The target is a type II secretion system protein from Loktanella sp. IMCC34160.

Target sequence: MVVALMPALIGAARGPQERLRALERAEFARSFFDQAEVLGAFAATEGTYEDRFHYTLAASDQPSAGPSRFDSLVALTRLDMTVEDQVYGGRDSFTRVIAHER

Starting antibody Fv, with VH and VL each numbered sequentially: VH: QVQLVQSGAEVQKPGASVKVSCKASGYGVDFLPINWVRQATGQGLEWMGWMELGSTNTGYAQKFQGRVTLTRNTSISTAYMELTSLRSEDTAVYYCATLLMSIANPNEITTYWGQGTLVTVSS VL: DIQLTQSPSSLSASVGDSVTITCRASQGIGNELAWYQQRPGKVPEVLIYAASSLQSGVPSRFSGSGSGTDFTLTISSLQPEDVATYYCQKYDEHIWTFGQGTRLEIK

All structures and binding effects here are model predictions, and experiments might show something different.

## VH position 57

What comes of changing VH asparagine 57 to lysine? Predicted binding stays about the same. In CDR-H2, Asn57 only grazes target Thr48, while the longer lysine hydrogen bonds to it. VL Glu93 loses its packing against target Thr45, possibly offsetting the gain, and the starting design remains the current lead.

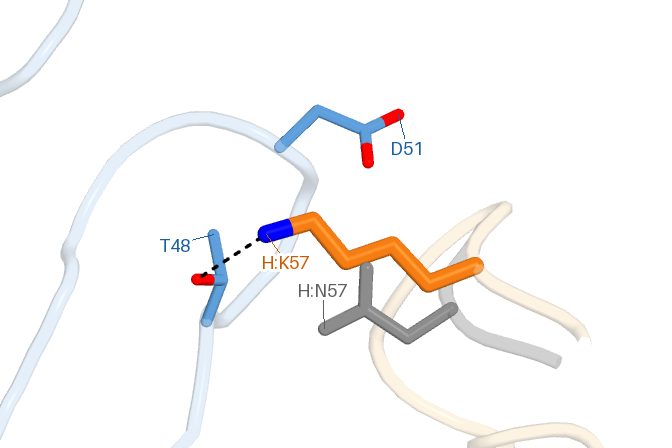
VH asparagine 57 to lysine near target Thr48 and Asp51, with the old side chain gray, the new one orange and target residues blue. Here and below, any dashes link polar atoms that lie close in one sampled model; a bond that most other predictions lack is treated as absent in the text.

## VH position 102

Does changing VH serine 102 to threonine matter? No real difference in binding is predicted. Both small, polar side chains in this CDR-H3 position just brush the target loop at Gly40, Ala41 and Phe42. Serine stays.

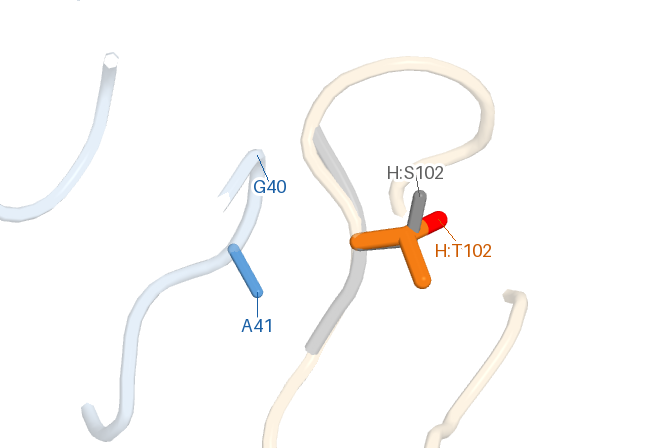
VH serine 102 to threonine beside target Gly40 and Ala41.

## VH position 56

How does VH threonine 56 to lysine fare? It leaves predicted binding much as it was, and is not kept. Thr56 hydrogen bonds to target Asp51 through both backbone and side chain. Lysine merely rests against Asp51, forming no salt bridge despite the opposite charges.

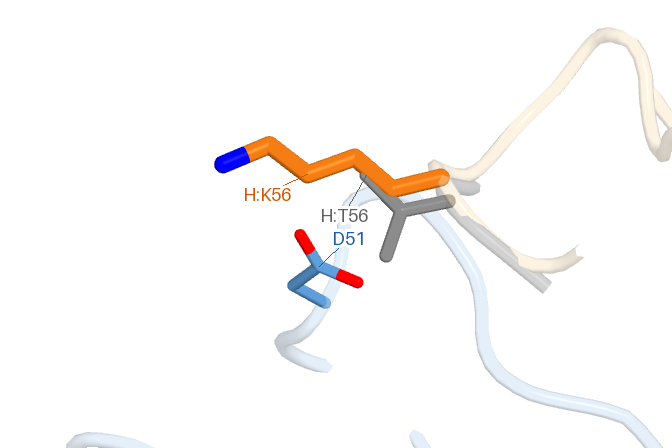
VH threonine 56 to lysine beside target Asp51.

## VH position 27

What about VH tyrosine 27 to aspartate? Binding is predicted to hold steady. In CDR-H1, Tyr27 lies against Gln35 and Val38 of a target helix. The shorter aspartate keeps only Val38, while the backbone of VH Asp30 gains a hydrogen bond to Gln35. The current lead stands.

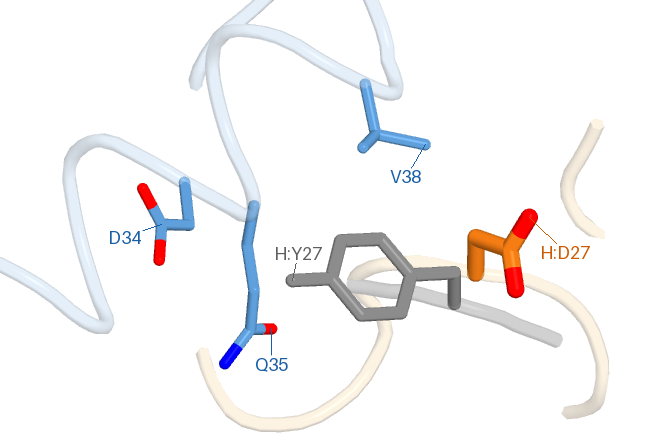
VH tyrosine 27 to aspartate near target Asp34, Gln35 and Val38.

## VH position 27 again

And VH tyrosine 27 to histidine? This variant is about level with the current lead in predicted binding, and is set aside. Histidine likewise keeps only target Val38, and VH Asp30 gains the same bond, while VH Thr56 loses its backbone bond to target Asp51. Tyrosine's large ring seems dispensable.

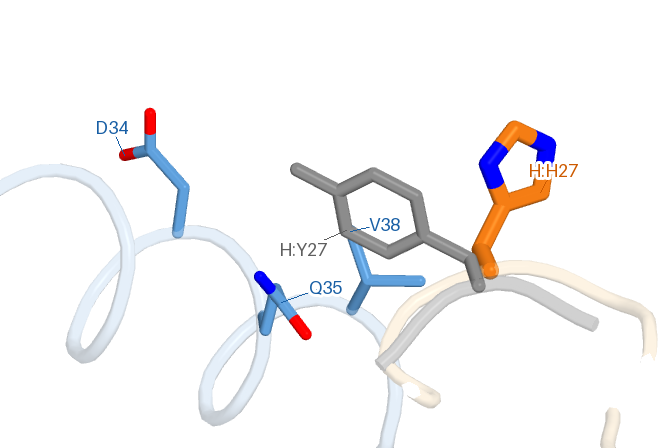
VH tyrosine 27 to histidine near target Asp34, Gln35 and Val38.

## VH position 28

What does VH glycine 28 to proline do? It has little effect on predicted binding. Gly28 skims target Gln35 and Leu39, whereas the rigid proline skims only Gln35, and VH Tyr27 loses its packing against the helix. Glycine is retained.

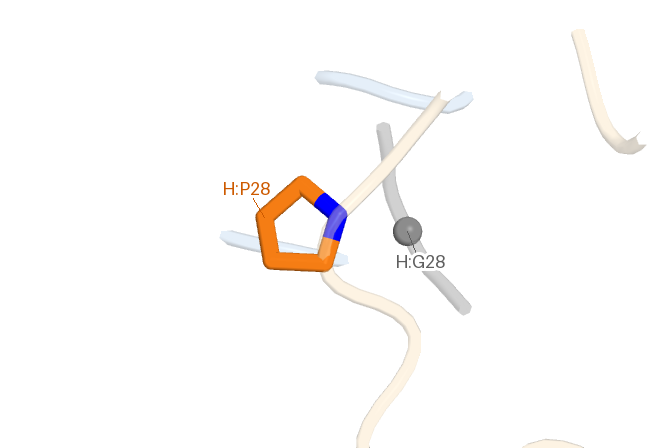
VH glycine 28 to proline, with the old binder overlaid on the new pose.

## VH position 102 again

What happens with VH serine 102 to isoleucine? The change is predicted to improve binding, and this variant becomes the current lead. Isoleucine itself only brushes target Gly40 and Ala41, but VH Met101 now meets target Ala43, and VH Pro106 meets target Ala59. A side chain bulkier and more hydrophobic than serine or threonine may help by settling CDR-H3.

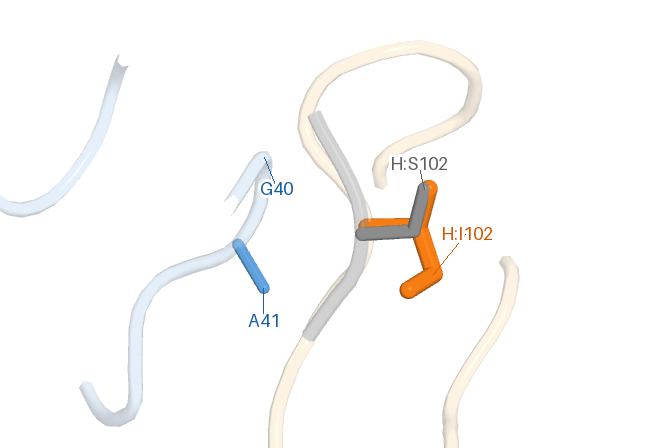
VH serine 102 to isoleucine beside target Gly40 and Ala41.

## VH position 30

Does VH aspartate 30 to glycine make a difference? Predicted binding hardly moves, so the change is not adopted. In the current lead, Asp30 only grazes target Gln35 and Tyr49. Glycine keeps the faint Tyr49 contact, while VH Ser55 loses its hydrogen bond to the backbone of target Thr48.

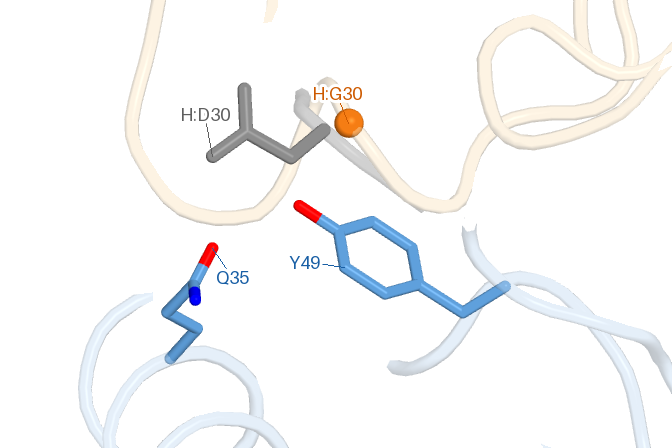
VH aspartate 30 to glycine near target Gln35 and Tyr49.

## VH positions 28, 57, 99 and 100

What if VH takes glycine 28 to asparagine, asparagine 57 to aspartate, leucine 99 to phenylalanine and leucine 100 to arginine together? The set is predicted to impair binding severely and is dropped. The variant cannot be placed reliably on the target.

In the current lead, Gly28 and Leu99 lightly touch target Gln35 and Ala43 respectively, Asn57 hydrogen bonds to target Thr48, and Leu100 nestles against target Ala41, Phe42 and Ala43. A charged arginine may suit that nonpolar patch poorly, but no single change can be blamed.

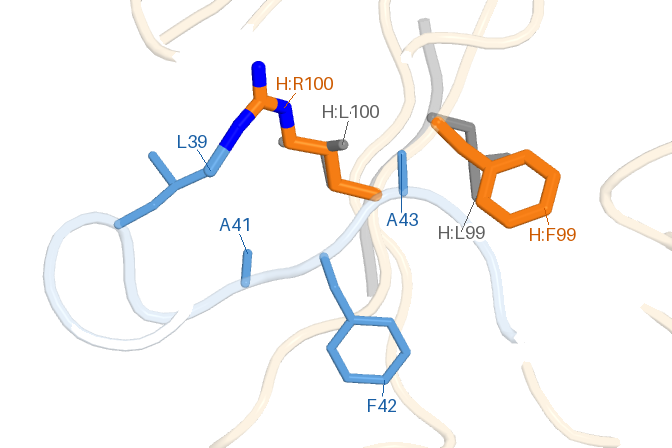
VH leucine 100 to arginine and leucine 99 to phenylalanine near target Leu39, Ala41, Phe42 and Ala43.

## VH positions 30, 31, 101 and 102

What if VH takes aspartate 30 to glycine, phenylalanine 31 to tyrosine, methionine 101 to phenylalanine and isoleucine 102 to proline together? The combination is predicted to improve binding, and all four changes enter the current lead.

The pose shifts. Gly30 has no lasting target contact, and residue 31 trades target Phe28, Phe32 and Tyr49 for Val38, keeping Gln35. Like methionine, Phe101 forms a backbone hydrogen bond with target Phe42 and covers Phe42 through Ala44. Pro102 still skims target Gly40 and Ala41.

Elsewhere, VH Leu32 gains target Leu39 and VH Pro106 gains target Phe42. CDR-H2 loses backbone hydrogen bonds involving target Thr48, Glu50 and Asp51, though VH Thr56 forms a new bond to Glu50. The added nonpolar packing may outweigh those losses, but the credit belongs to the set.

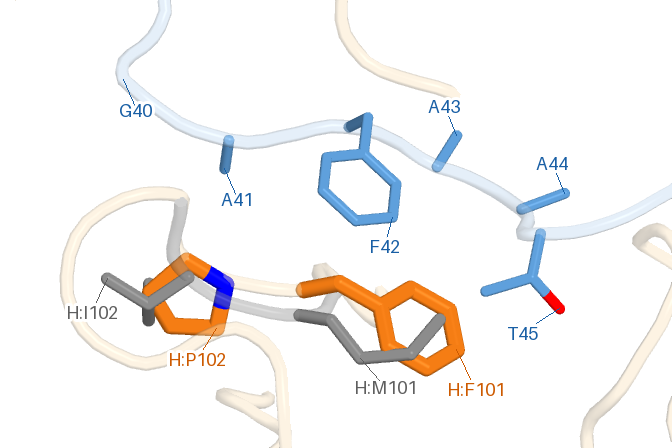
VH methionine 101 to phenylalanine and isoleucine 102 to proline along target Gly40 through Thr45.

## VH positions 33, 55, 101 and 103

How do VH proline 33 to valine, serine 55 to valine, phenylalanine 101 to glycine and isoleucine 103 to threonine fare together? They are predicted to impair binding greatly and are discarded. No dependable binding arrangement emerges.

In the current lead, Pro33 rests on target Ala43 and Ser55 on target Tyr49, while Phe101 and Ile103 grip the target loop around Phe42. Shrinking both large hydrophobic side chains plausibly removes that grip, though the effects cannot be separated.

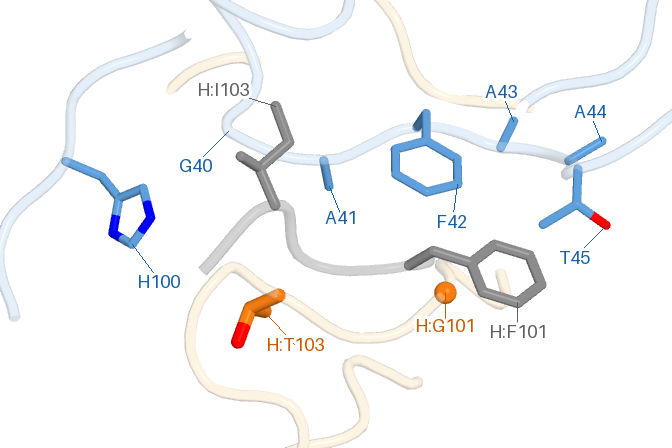
VH isoleucine 103 to threonine and phenylalanine 101 to glycine, overlaid on the earlier pose, near target Gly40 through Thr45 and His100.

## VH position 28 again

What follows from VH glycine 28 to alanine? It is predicted to impair binding, so glycine stays. Gly28 skims target Val38 and Leu39, whereas alanine presses against target Gln35. VH Tyr31 trades target Val38 for Ser31 and Tyr49, VH Leu32 loses target Leu39, and VH Thr56 switches its bond from target Glu50 to Asp51. Since proline was tolerated earlier, the cost may come from disturbing this particular pose.

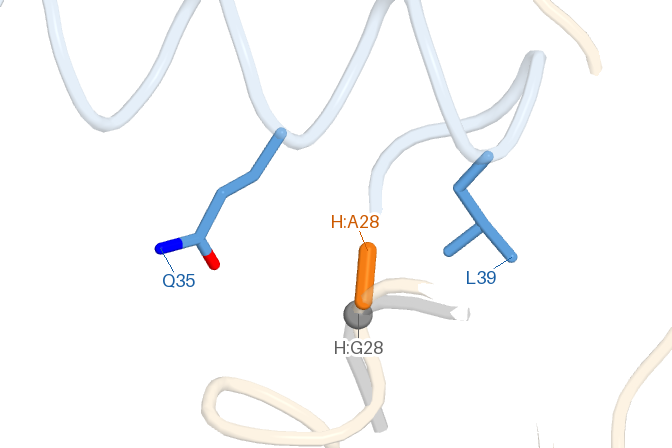
VH glycine 28 to alanine near target Gln35 and Leu39, with the old binder overlaid on the new pose.

## VL position 32

What does VL glutamate 32 to lysine bring? This charge reversal in CDR-L1 is predicted to improve binding and joins the current lead. Glu32 has no stable target contact, and lysine only grazes target Thr45. However, VL Asp92 now hydrogen bonds to both the backbone and side chain of Thr45. Replacing a nearby negative charge with a positive one may help position that aspartate.

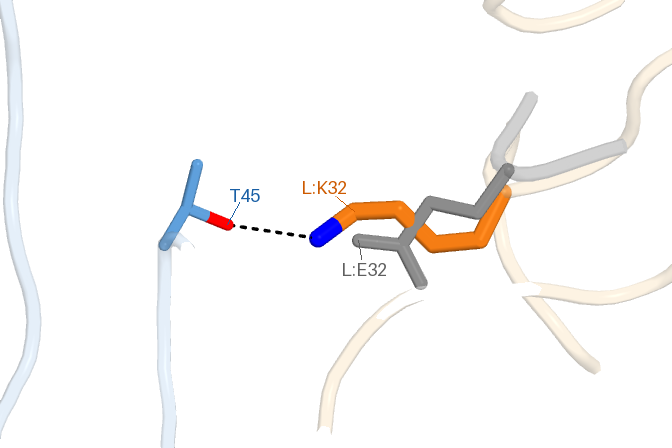
VL glutamate 32 to lysine near target Thr45.

## VH position 103

What is the effect of VH isoleucine 103 to asparagine? It is predicted to impair binding sharply and is rejected. Ile103 fits among target Ala36, Gly40, Ala41, Phe42, Thr77 and Ile98. Asparagine keeps the backbone hydrogen bonds to Gly40 and Thr77 and adds a bond to the backbone of Ala36, but loses packing against Ala36, Phe42, Thr77 and Ile98. An extra hydrogen bond apparently cannot replace hydrophobic filling of this pocket.

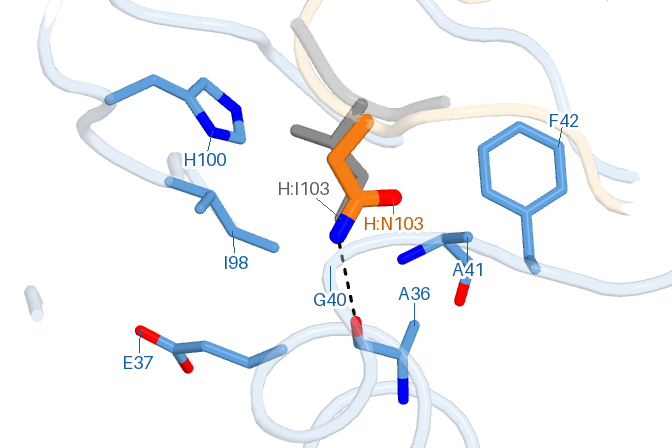
VH isoleucine 103 to asparagine among target Ala36, Glu37, Gly40, Ala41, Phe42, Ile98 and His100.

## VL position 92

How about VL aspartate 92 to leucine? The change is predicted to impair binding, and aspartate remains. In CDR-L3, Asp92 sits against target Thr45 and hydrogen bonds to its backbone and hydroxyl. Leucine's side chain cannot form such bonds and keeps no lasting contact, suggesting that this spot needs a polar partner.

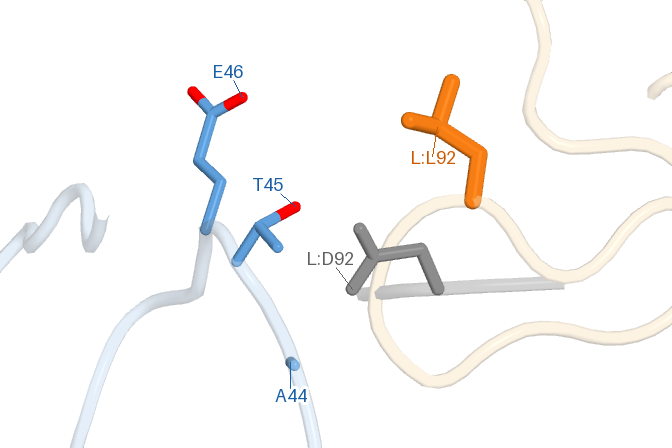
VL aspartate 92 to leucine near target Ala44, Thr45 and Glu46.

## VH position 31

Does VH tyrosine 31 to phenylalanine shift anything? Predicted binding is essentially unchanged, and the current lead keeps tyrosine. Both rings lie against target Gln35 and Val38, so the hydroxyl appears to add little.

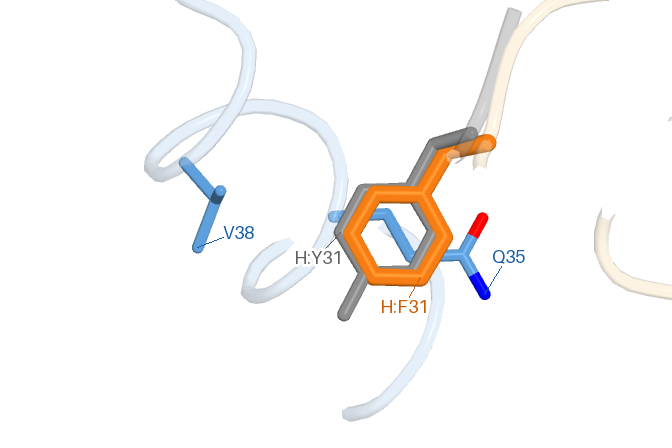
VH tyrosine 31 to phenylalanine beside target Gln35 and Val38.

## The overall best design

The best design carries VH Gly30, Tyr31, Phe101 and Pro102, plus VL Lys32. It is predicted to bind far better than the start, with a confidently modelled interface.

Final sequence: VH: QVQLVQSGAEVQKPGASVKVSCKASGYGVGYLPINWVRQATGQGLEWMGWMELGSTNTGYAQKFQGRVTLTRNTSISTAYMELTSLRSEDTAVYYCATLLFPIANPNEITTYWGQGTLVTVSS VL: DIQLTQSPSSLSASVGDSVTITCRASQGIGNKLAWYQQRPGKVPEVLIYAASSLQSGVPSRFSGSGSGTDFTLTISSLQPEDVATYYCQKYDEHIWTFGQGTRLEIK

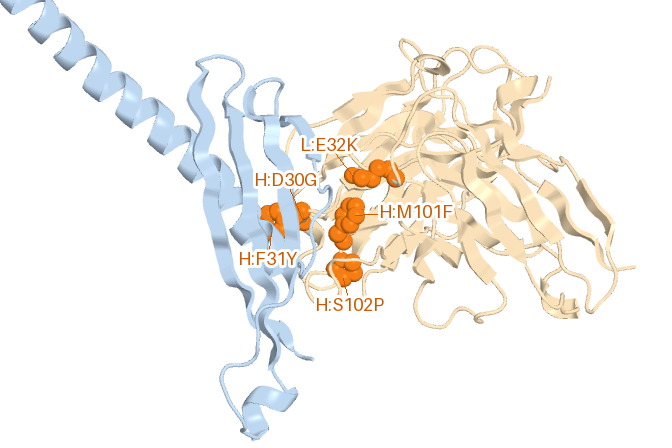
The final complex, with the target pale blue, the binder pale orange and side chains that differ from the start as orange spheres.

## What the target wants

The predictions favor a hydrophobic CDR-H3 along the target loop from Gly40 to Thr45. The clearest need is a branched, nonpolar side chain like isoleucine at VH 103, reaching target Phe42 and Ile98. Beside it, VH Leu100 and Phe101 supply nonpolar bulk, and the backbones of VH 101 and 103 pair with target Phe42 and Gly40. VH 102 does well with isoleucine or, alongside other changes, proline.

At the edges, the predictions favor an aromatic ring at VH 31 and leucine at VH 32 against the target helix, and a hydrogen bond acceptor at VL 92 for target Thr45, with lysine at VL 32. The changes tried alone at VH 27, 56 and 57 offer no advantage. The predictions argue against a polar residue at VH 103, leucine at VL 92, alanine at VH 28 in the final pose, and combinations that shrink or charge the hydrophobic core of CDR-H3.